Mutating a minibinder against a Methylomonas META domain protein

Target sequence: MFKNFRLPRRCLLVLPLLWISACAVVDGDASVGREAQADAAIKDRVWQLSRFDADAGDESFTVGASDRYTLTLLADGSYRVKADCNRMQGAYRLESERRIALSLGAATLAECGPDSHYAQYLRQLSEVRQFEVIDKTGQLKLITDKGRLIFDPAEHEAP

Starting binder sequence: MKLLEWLLKHYKDEKQLKSHYDFAKIQPDGTKIIIPNPDDPSDKFEVTAKEYKKVFKEYKKEKKQ

Predicted structure:
């Protein structure tokens, strides 16, 4: 009445091996890959400012869906800014932990009118410390001392 | 103070001056621009794009000697 057969013990080991597939153990290598992907995602495209969300006690502003205020981070380590009727160009640096710093650049000195946000935009850019790409929306967030600049990705590179 | 003297005082690296030249090249000649003092945000030189391009070429000629 024993027709029992010896099953290979390999079947019993499958679960431990799949569990040991430790794909869930994501360490420094995966973190470095994600950081490099985030750095690459912000370069060589035009970012159009949507708004500045100020911290408490400071003033927020919105620019709407327009290309009047832009940022481009070039792969060569330079940046280009459109600040309403003005332009600025300089160097930037990326560091670990999504840190970013924009050095003082050469800029145009034109009157953009009383309703322009160009001075506030340039001030906040000078205080940027970190960036984040918002996966849900594809937006770029630049974290400043006084709040956050929120950018939408543009379809085309600025001229 | 003249622009060339101001640049020599505040800039040690021709690379930065070349970067400002490339910026000036893409502006209309009469456009007013500012050149920053890299160590002091409150100190800057106002100049036309045309004049900056001229002075940078003079800077390069002086360096060849």
């Amino acid at each position: 009445m024993f027709k029992n057969f010896r099953l290979p013990r390999r079947c019993l080991l499958v679960l431990p091996l799949l569990w040991i597939s430790a794909c869930a153990v994501v360490d420094g290598d995966a973190s470095v890959g994600r950081e490099a992907q985030a750095d690459a995602a912000i370069k060589d495209r035009v970012w159009q400012l949507s708004r500045f969300d100020a911290d408490a006690g400071d003033e927020s502003f919105t620019v709407g869906a327009s290309d009047r205020y832009t940022l481009t981070l070039l792969a060569d380590g330079s940046y280009r800014v459109k600040a309403d009727c003005n332009r600025m160009q300089g160097a930037y640096r990326l560091e670990s932990e999504r840190r970013i710093a924009l050095s003082l650049g050469a800029a145009t000195l034109a009157e953009c009118g009383p309703d322009s946000h160009y001075a506030q935009y340039l001030r906040q850019l000078s205080e940027v410390r970190q960036f984040e790409v918002i996966d849900k929306t594809g937006q770029l967030k630049l974290i400043t001392d006084k709040g956050r600049l929120i950018f939408d990705p543009a379809e085309h590179e600025a001229p | 103070m003249k622009l060339l003297e101001w640049l020599l005082k505040h800039y040690k690296d021709e690379k930065q001056l070349k970067s400002h030249y490339d910026f000036a090249k893409i502006q209309p000649d009469g456009t007013k621009i500012i050149i920053p003092n890299p160590d002091d945000p409150s100190d800057k030189f106002e100049v036309t794009a045309k004049e900056y391009k001229k002075v940078f070429k003079e800077y390069k000629k002086e360096k060849k000697q």

The target was a META domain-containing protein from an unclassified Methylomonas, and the sequence shown may be just one domain of it. The site lay on its strands and adjoining loops, around Arg87 to Gln89 and Leu104 to Leu109. The 65-residue binder faced it with its second helix, its first strand, nearby loops and part of its second strand.

All structures and outcomes here were computed from models of the interface, and none was measured. Each mutant was made from the current lead, initially the starting binder, and compared with it.

Mutant 1. Ile34→Thr changed a residue in the binder's first strand that formed a backbone hydrogen bond with target Ala107 and packed against Ala107 and Leu109. The mutation was predicted to be tolerated, and the current lead stayed. Threonine kept the backbone pairing and the Leu109 contact, trading the Ala107 packing for another hydrogen bond to that residue's backbone. Binder His20 gained contact with target Gly105, while binder Thr31 lost Thr108. These gains and losses may have roughly cancelled.

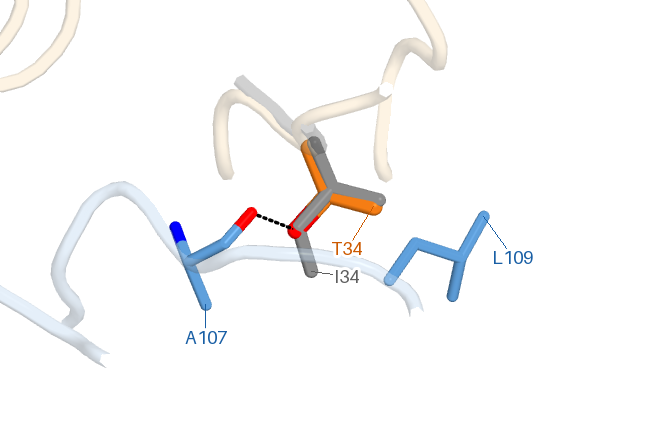
Ile34→Thr beside target Ala107 and Leu109, with the old side chain in gray, the new one in orange and target residues in blue. Dashes in these pictures mark polar contacts in a single prediction; the text goes by what most predictions agree on, which may be fewer bonds.

Mutant 2. His20→Asn replaced a ring on the binder's second helix that rested against target Ala106. The prediction was that this was damaging. Asparagine only grazed Ala106, which suggested that a small polar amide covered the alanine less well than the flat histidine ring.

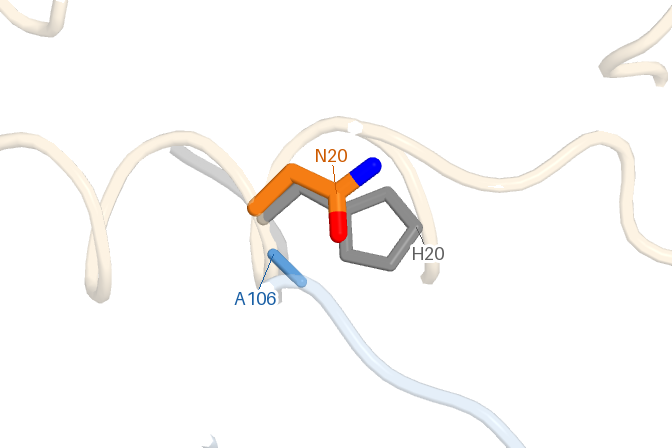
His20→Asn beside target Ala106.

Mutant 3. Phe23→Ile altered a residue on the same helix whose ring lay against target Arg87, Met88, Gln89, Ala106, Ala107 and Thr108. It was predicted to be severely damaging. No reliable binding arrangement emerged. Isoleucine is also hydrophobic, but its shorter, branched shape probably could not bridge these two stretches of the target.

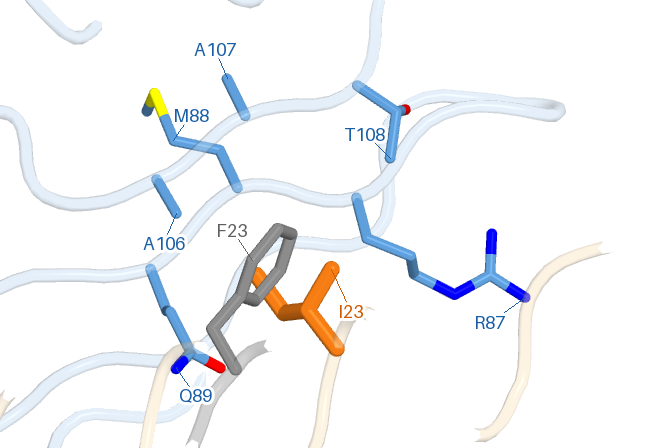
Phe23→Ile with target Arg87 to Gln89 and Ala106 to Thr108.

Mutant 4. In the binder's second strand, Glu46→Trp replaced a side chain that packed against target Leu109. This mutation was predicted to be damaging. Tryptophan still touched Leu109 but found no new partner. The contacts did not explain the decline, although the large ring may have been awkward to accommodate.

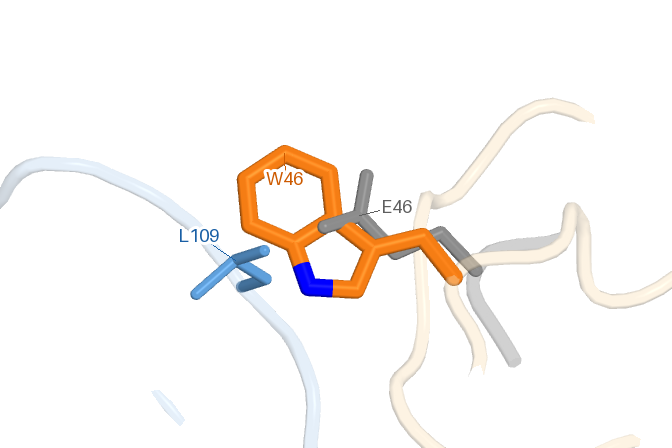
Glu46→Trp beside target Leu109.

Mutant 5. Ile35→Arg changed a residue in the binder's first strand that only brushed target Ala106. The predicted effect was very damaging, and the complex could not be modelled with confidence. Since isoleucine made so little target contact, it may have been supporting the binder's own fold, a role poorly suited to a long, charged side chain.

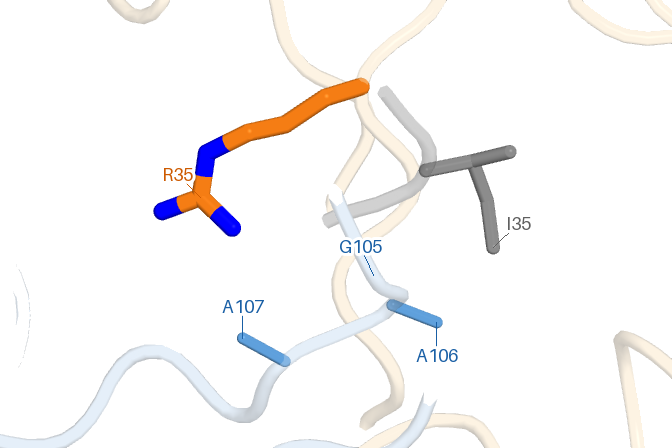
Ile35→Arg, laid onto the earlier design's pose, near target Gly105, Ala106 and Ala107.

Mutant 6. Phe23→Trp enlarged the binder ring that spanned target Arg87 to Gln89 and Ala106 to Thr108. The larger ring was predicted to be strongly damaging. Tryptophan kept the other contacts but lost Met88, and binder His20 gained a hydrogen bond to target Gln89. Being aromatic was apparently not enough, perhaps because the wider ring could not settle as closely.

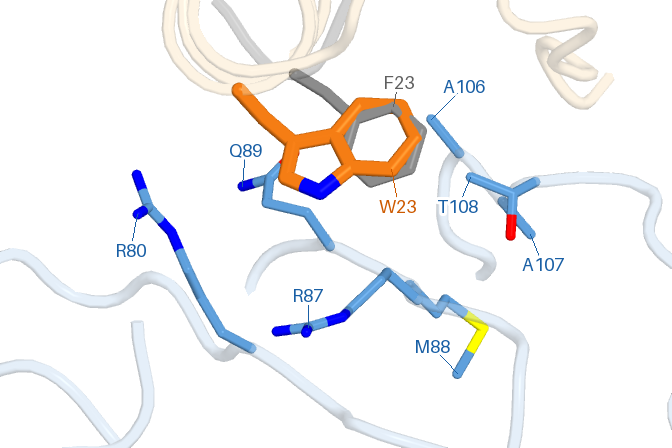
Phe23→Trp with target Arg80, Arg87 to Gln89 and Ala106 to Thr108.

Mutant 7. Pro38→Ile altered a binder loop residue that had no consistent contact with the target. It was predicted to be highly damaging. Isoleucine made no consistent contact either, so the interface offered no explanation. Proline restricts the backbone, and it may have held this loop in a useful shape.

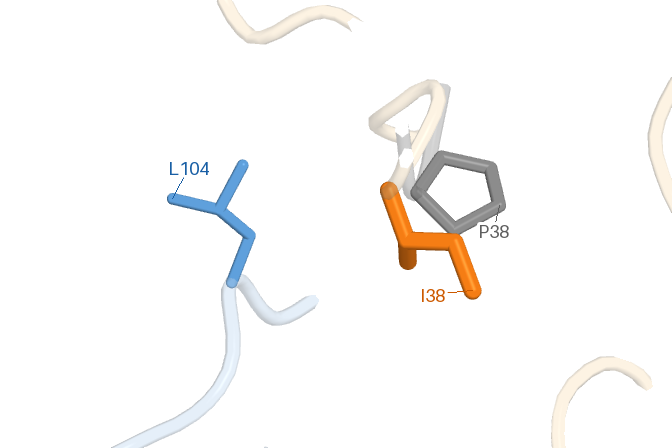
Pro38→Ile, shown with target Leu104.

Mutant 8. Phe23→Arg put a positive charge in place of the binder ring lying across target Arg87 to Gln89 and Ala106 to Thr108. Severe damage was predicted, with no dependable placement of the binder. A flexible, charged chain was probably a poor substitute for a rigid, nonpolar face, particularly near the target's own Arg87.

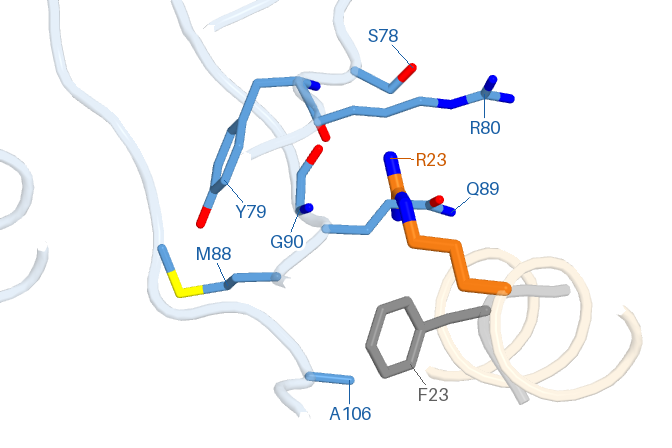
Phe23→Arg, laid onto the earlier design's pose, with target Ser78 to Arg80, Met88 to Gly90 and Ala106.

Mutant 9. Ile26→Lys changed a residue on the binder's second helix that made no lasting target contact. The mutation was predicted to be tolerated, leaving the current lead in place. Lysine formed a hydrogen bond with target Gln89 but also came near the like charge of target Arg80. The two effects may have offset each other, or both may have been weak at this peripheral position.

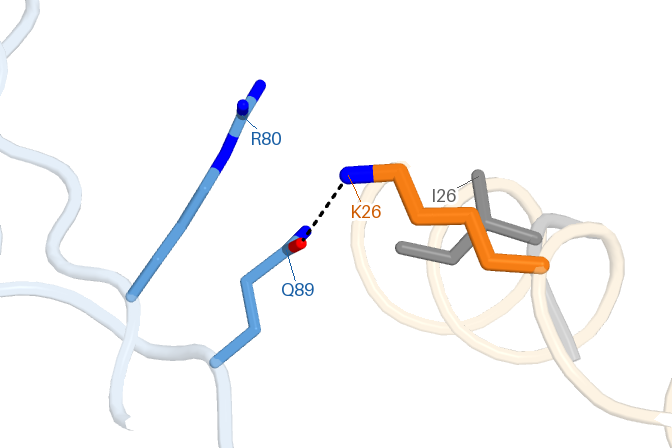
Ile26→Lys beside target Arg80 and Gln89.

Mutant 10. Glu46→Val put a small hydrophobic side chain where the binder's glutamate had touched target Leu109. It was predicted to be essentially neutral and was not kept. Valine maintained that contact, while binder Ile34 lost its packing against target Ala107. Taken with the tryptophan result, this suggested that position 46 did not need a charge but disfavored great bulk.

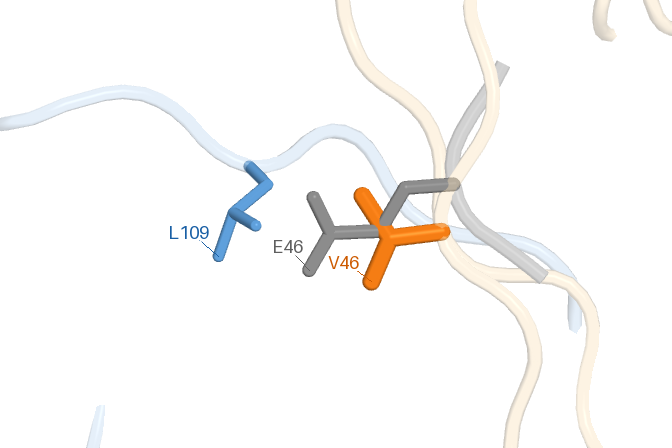
Glu46→Val beside target Leu109.

Mutant 11. Ile33→Val removed a single carbon from a residue in the binder's first strand that packed against target Thr108. The shortening was predicted to be damaging. Valine made only glancing contact with Ala107 and Thr108, and binder Ile34 no longer packed against Ala107. Isoleucine's extra reach seemed to keep this part of the strand snug against the target.

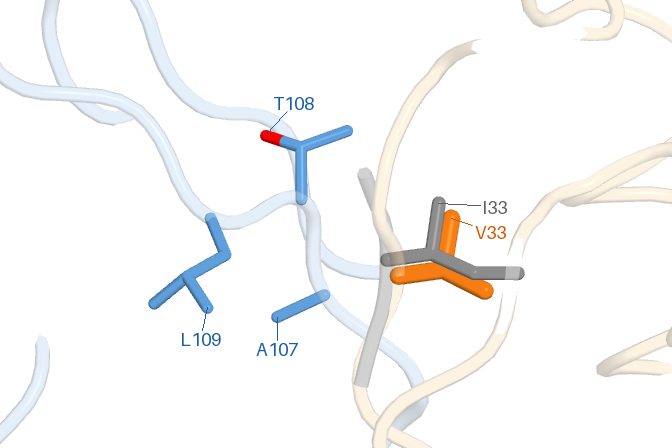
Ile33→Val beside target Ala107, Thr108 and Leu109.

Mutant 12. Lys32→Tyr changed a residue in the binder's first strand whose backbone formed a hydrogen bond with that of target Leu109. This was predicted to be damaging. The binder adopted a different pose, with tyrosine against target Leu104 and the Leu109 bond gone. The aromatic ring may have favored a competing, poorer arrangement.

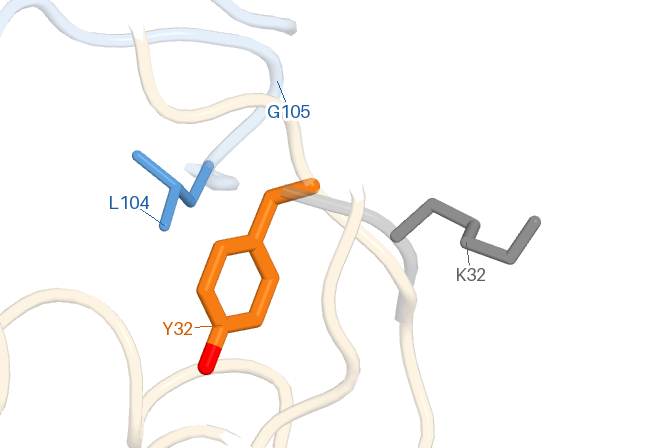
Lys32→Tyr with target Leu104 and Gly105, the old binder laid onto the new pose.

Mutant 13. Phe23→Val placed a small branched side chain where the binder's ring had covered target Arg87 to Gln89 and Ala106 to Thr108. Predictions marked it as severely damaging. As with isoleucine, no convincing complex was found, probably because valine was too short to fill the space the ring had left.

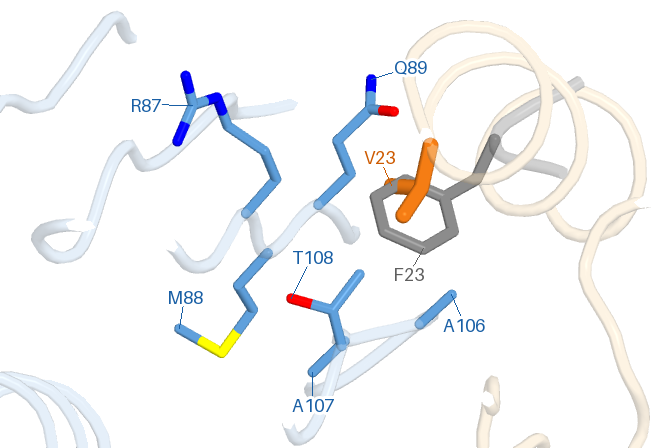
Phe23→Val with target Arg87 to Gln89 and Ala106 to Thr108.

Mutant 14. Ile26→Glu introduced a negative charge at the binder helix position that had lacked a stable target contact. It was predicted to be tolerated, with no real gain, so the current lead remained. Glutamate formed a salt bridge with target Arg80. Since opposite charges fared alike here, the position was probably exposed to water, which weakens such interactions.

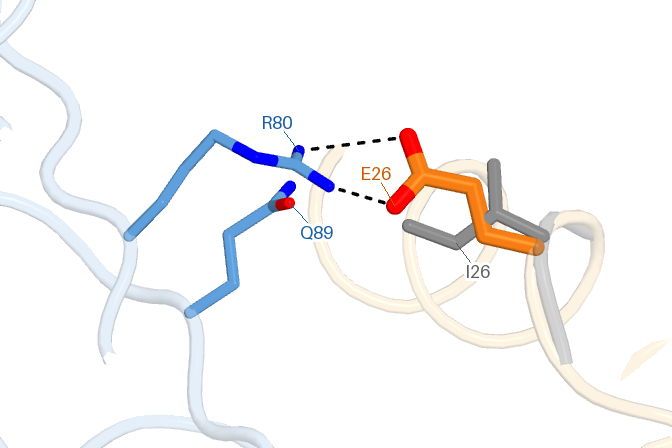
Ile26→Glu beside target Arg80 and Gln89.

Mutant 15. Pro36→Asp replaced a residue in the binder's first strand that nestled against target Leu104 and Gly105. The mutation was predicted to be very damaging. Aspartate kept both contacts and added a backbone hydrogen bond to Gly105, while binder His20 gained a hydrogen bond to target Gln89 and packing against Gly105. However, binder Pro41 lost target Leu104. Proline's rigidity and nonpolar surface may have been worth more than the new bonds.

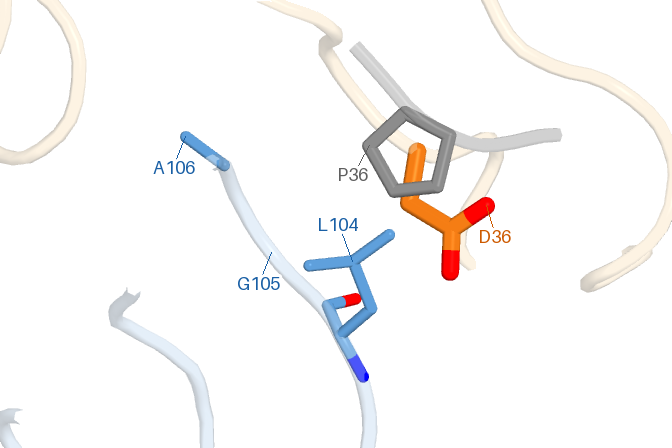
Pro36→Asp beside target Leu104, Gly105 and Ala106.

Mutant 16. Phe23→Leu swapped the binder ring bridging target Arg87 to Gln89 and Ala106 to Thr108 for a branched aliphatic chain. Heavy damage was predicted. Leucine reached Arg87, Gln89 and Ala106 but missed Met88, Ala107 and Thr108. Binder His20 gained a hydrogen bond to the Ala106 backbone, and binder Ile34 lost its Ala107 packing. Leucine apparently covered too little of the patch.

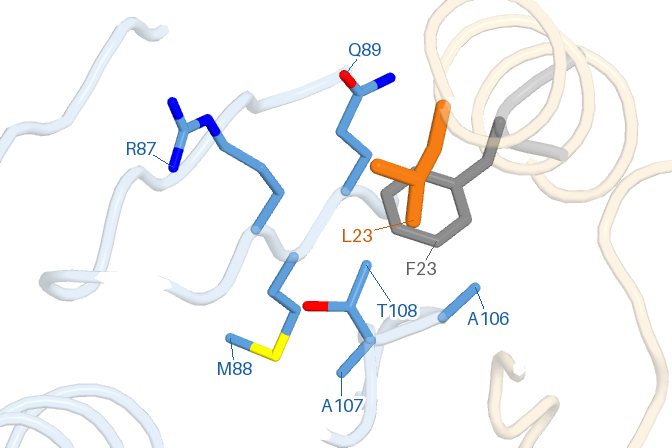
Phe23→Leu with target Arg87 to Gln89 and Ala106 to Thr108.

Mutant 17. Lys32→Ile altered the binder residue whose backbone paired with target Leu109. It was predicted to be strongly damaging. The pose shifted, and isoleucine packed against Leu109 without the backbone bond. The pairing with target Ala107 passed from binder Ile34 to Ile33, Ile34 lost its packing there, and binder Thr31 lost Thr108. As with tyrosine, a more hydrophobic side chain seemed to draw the strand out of its original alignment.

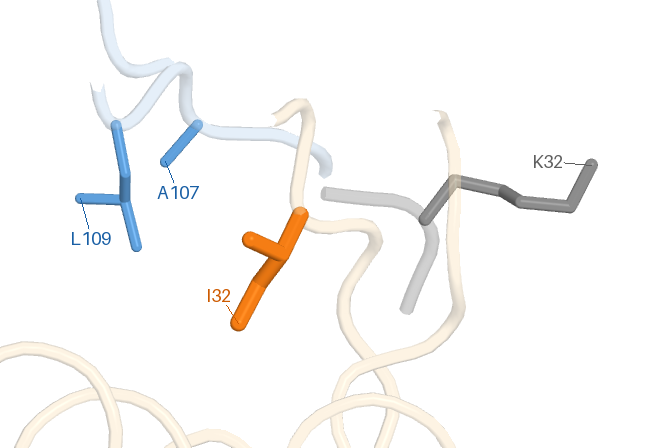
Lys32→Ile with target Ala107 and Leu109, the old binder laid onto the new pose.

Mutant 18. Ile34→Ala trimmed the binder residue that paired with the backbone of target Ala107 and packed against Ala107 and Leu109. This mutation was predicted to be advantageous, and the mutant became the current lead. Alanine gave up the Ala107 packing but kept the backbone bond and the Leu109 contact, and binder Lys32 now also packed against Leu109. Together with threonine, it suggested that bulk was unnecessary here, and the smaller methyl group may have let the strand settle more comfortably.

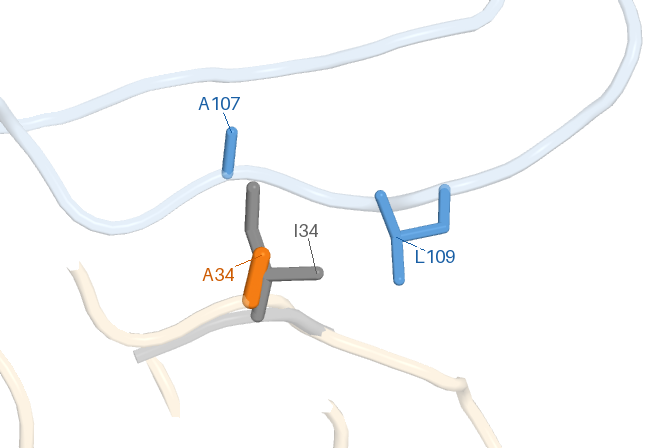
Ile34→Ala beside target Ala107 and Leu109.

Mutant 19. Ser19→Val, made on the design carrying Ala34, changed a residue on the binder's second helix whose backbone formed a hydrogen bond with target Gln89. It was predicted to be advantageous, making this mutant the current lead. Valine kept that bond and packed against target Ser78, Gln89 and Gly90, while binder Gln16 gained a hydrogen bond to target Ser103. Binder Thr31 lost Thr108, and binder Lys32 lost both its bond and its packing with Leu109. Closer packing along the helix, probably helped by the room over Gly90, appeared to outweigh those losses.

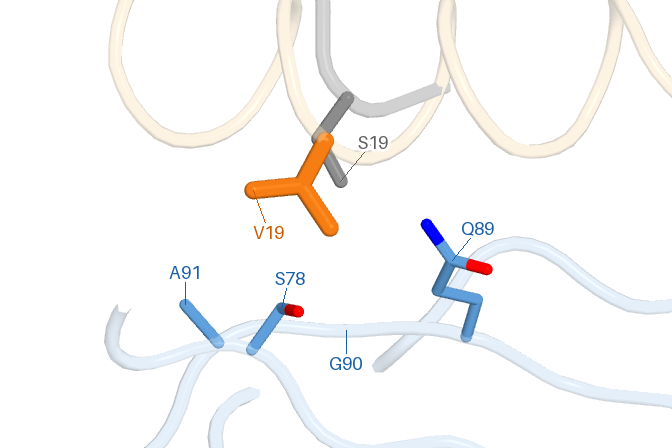
Ser19→Val beside target Ser78, Gln89, Gly90 and Ala91.

The best design overall carried Ile34→Ala and Ser19→Val. It was predicted to improve on the starting binder, and its interface was modelled with confidence.

Final binder sequence: MKLLEWLLKHYKDEKQLKVHYDFAKIQPDGTKIAIPNPDDPSDKFEVTAKEYKKVFKEYKKEKKQ

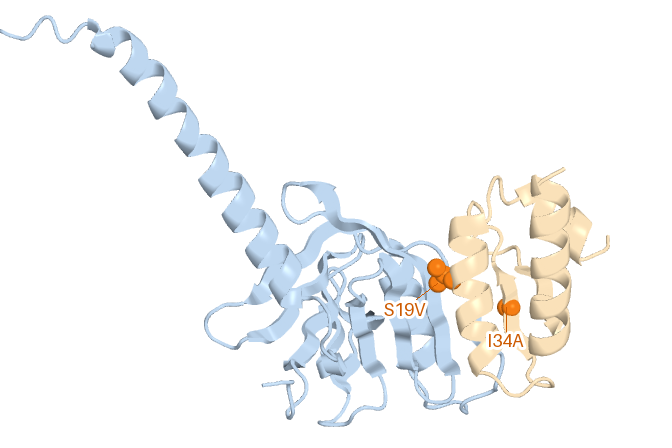
The whole final complex, with the target in pale blue, the binder in pale orange and the side chains that differ from the start as orange spheres.

For this target, the predictions favored a binder presenting a helix and a strand side by side. On the helix, Phe23 bridged target Arg87 to Gln89 and Ala106 to Thr108, and every replacement tried, whether aliphatic, larger or charged, was strongly disfavored. Beside it, the models preferred a compact hydrophobic valine at binder position 19, over target Ser78, Gln89 and Gly90, and histidine rather than asparagine at position 20, against target Ala106.

Along the binder's strand, they favored a small residue at position 34 with its backbone paired to target Ala107, isoleucine rather than valine at 33, and proline at 36 against target Leu104 and Gly105. Lys32, Ile35 and Pro38 were also best left alone, perhaps because they maintained the binder's shape and alignment. Position 26 accepted either charge, and position 46 accepted glutamate or valine against target Leu109. The predictions advised against great bulk at 46, tyrosine or isoleucine at 32, charge at 23, 35 or 36, and counting on a new hydrogen bond or salt bridge to make up for a poorer fit.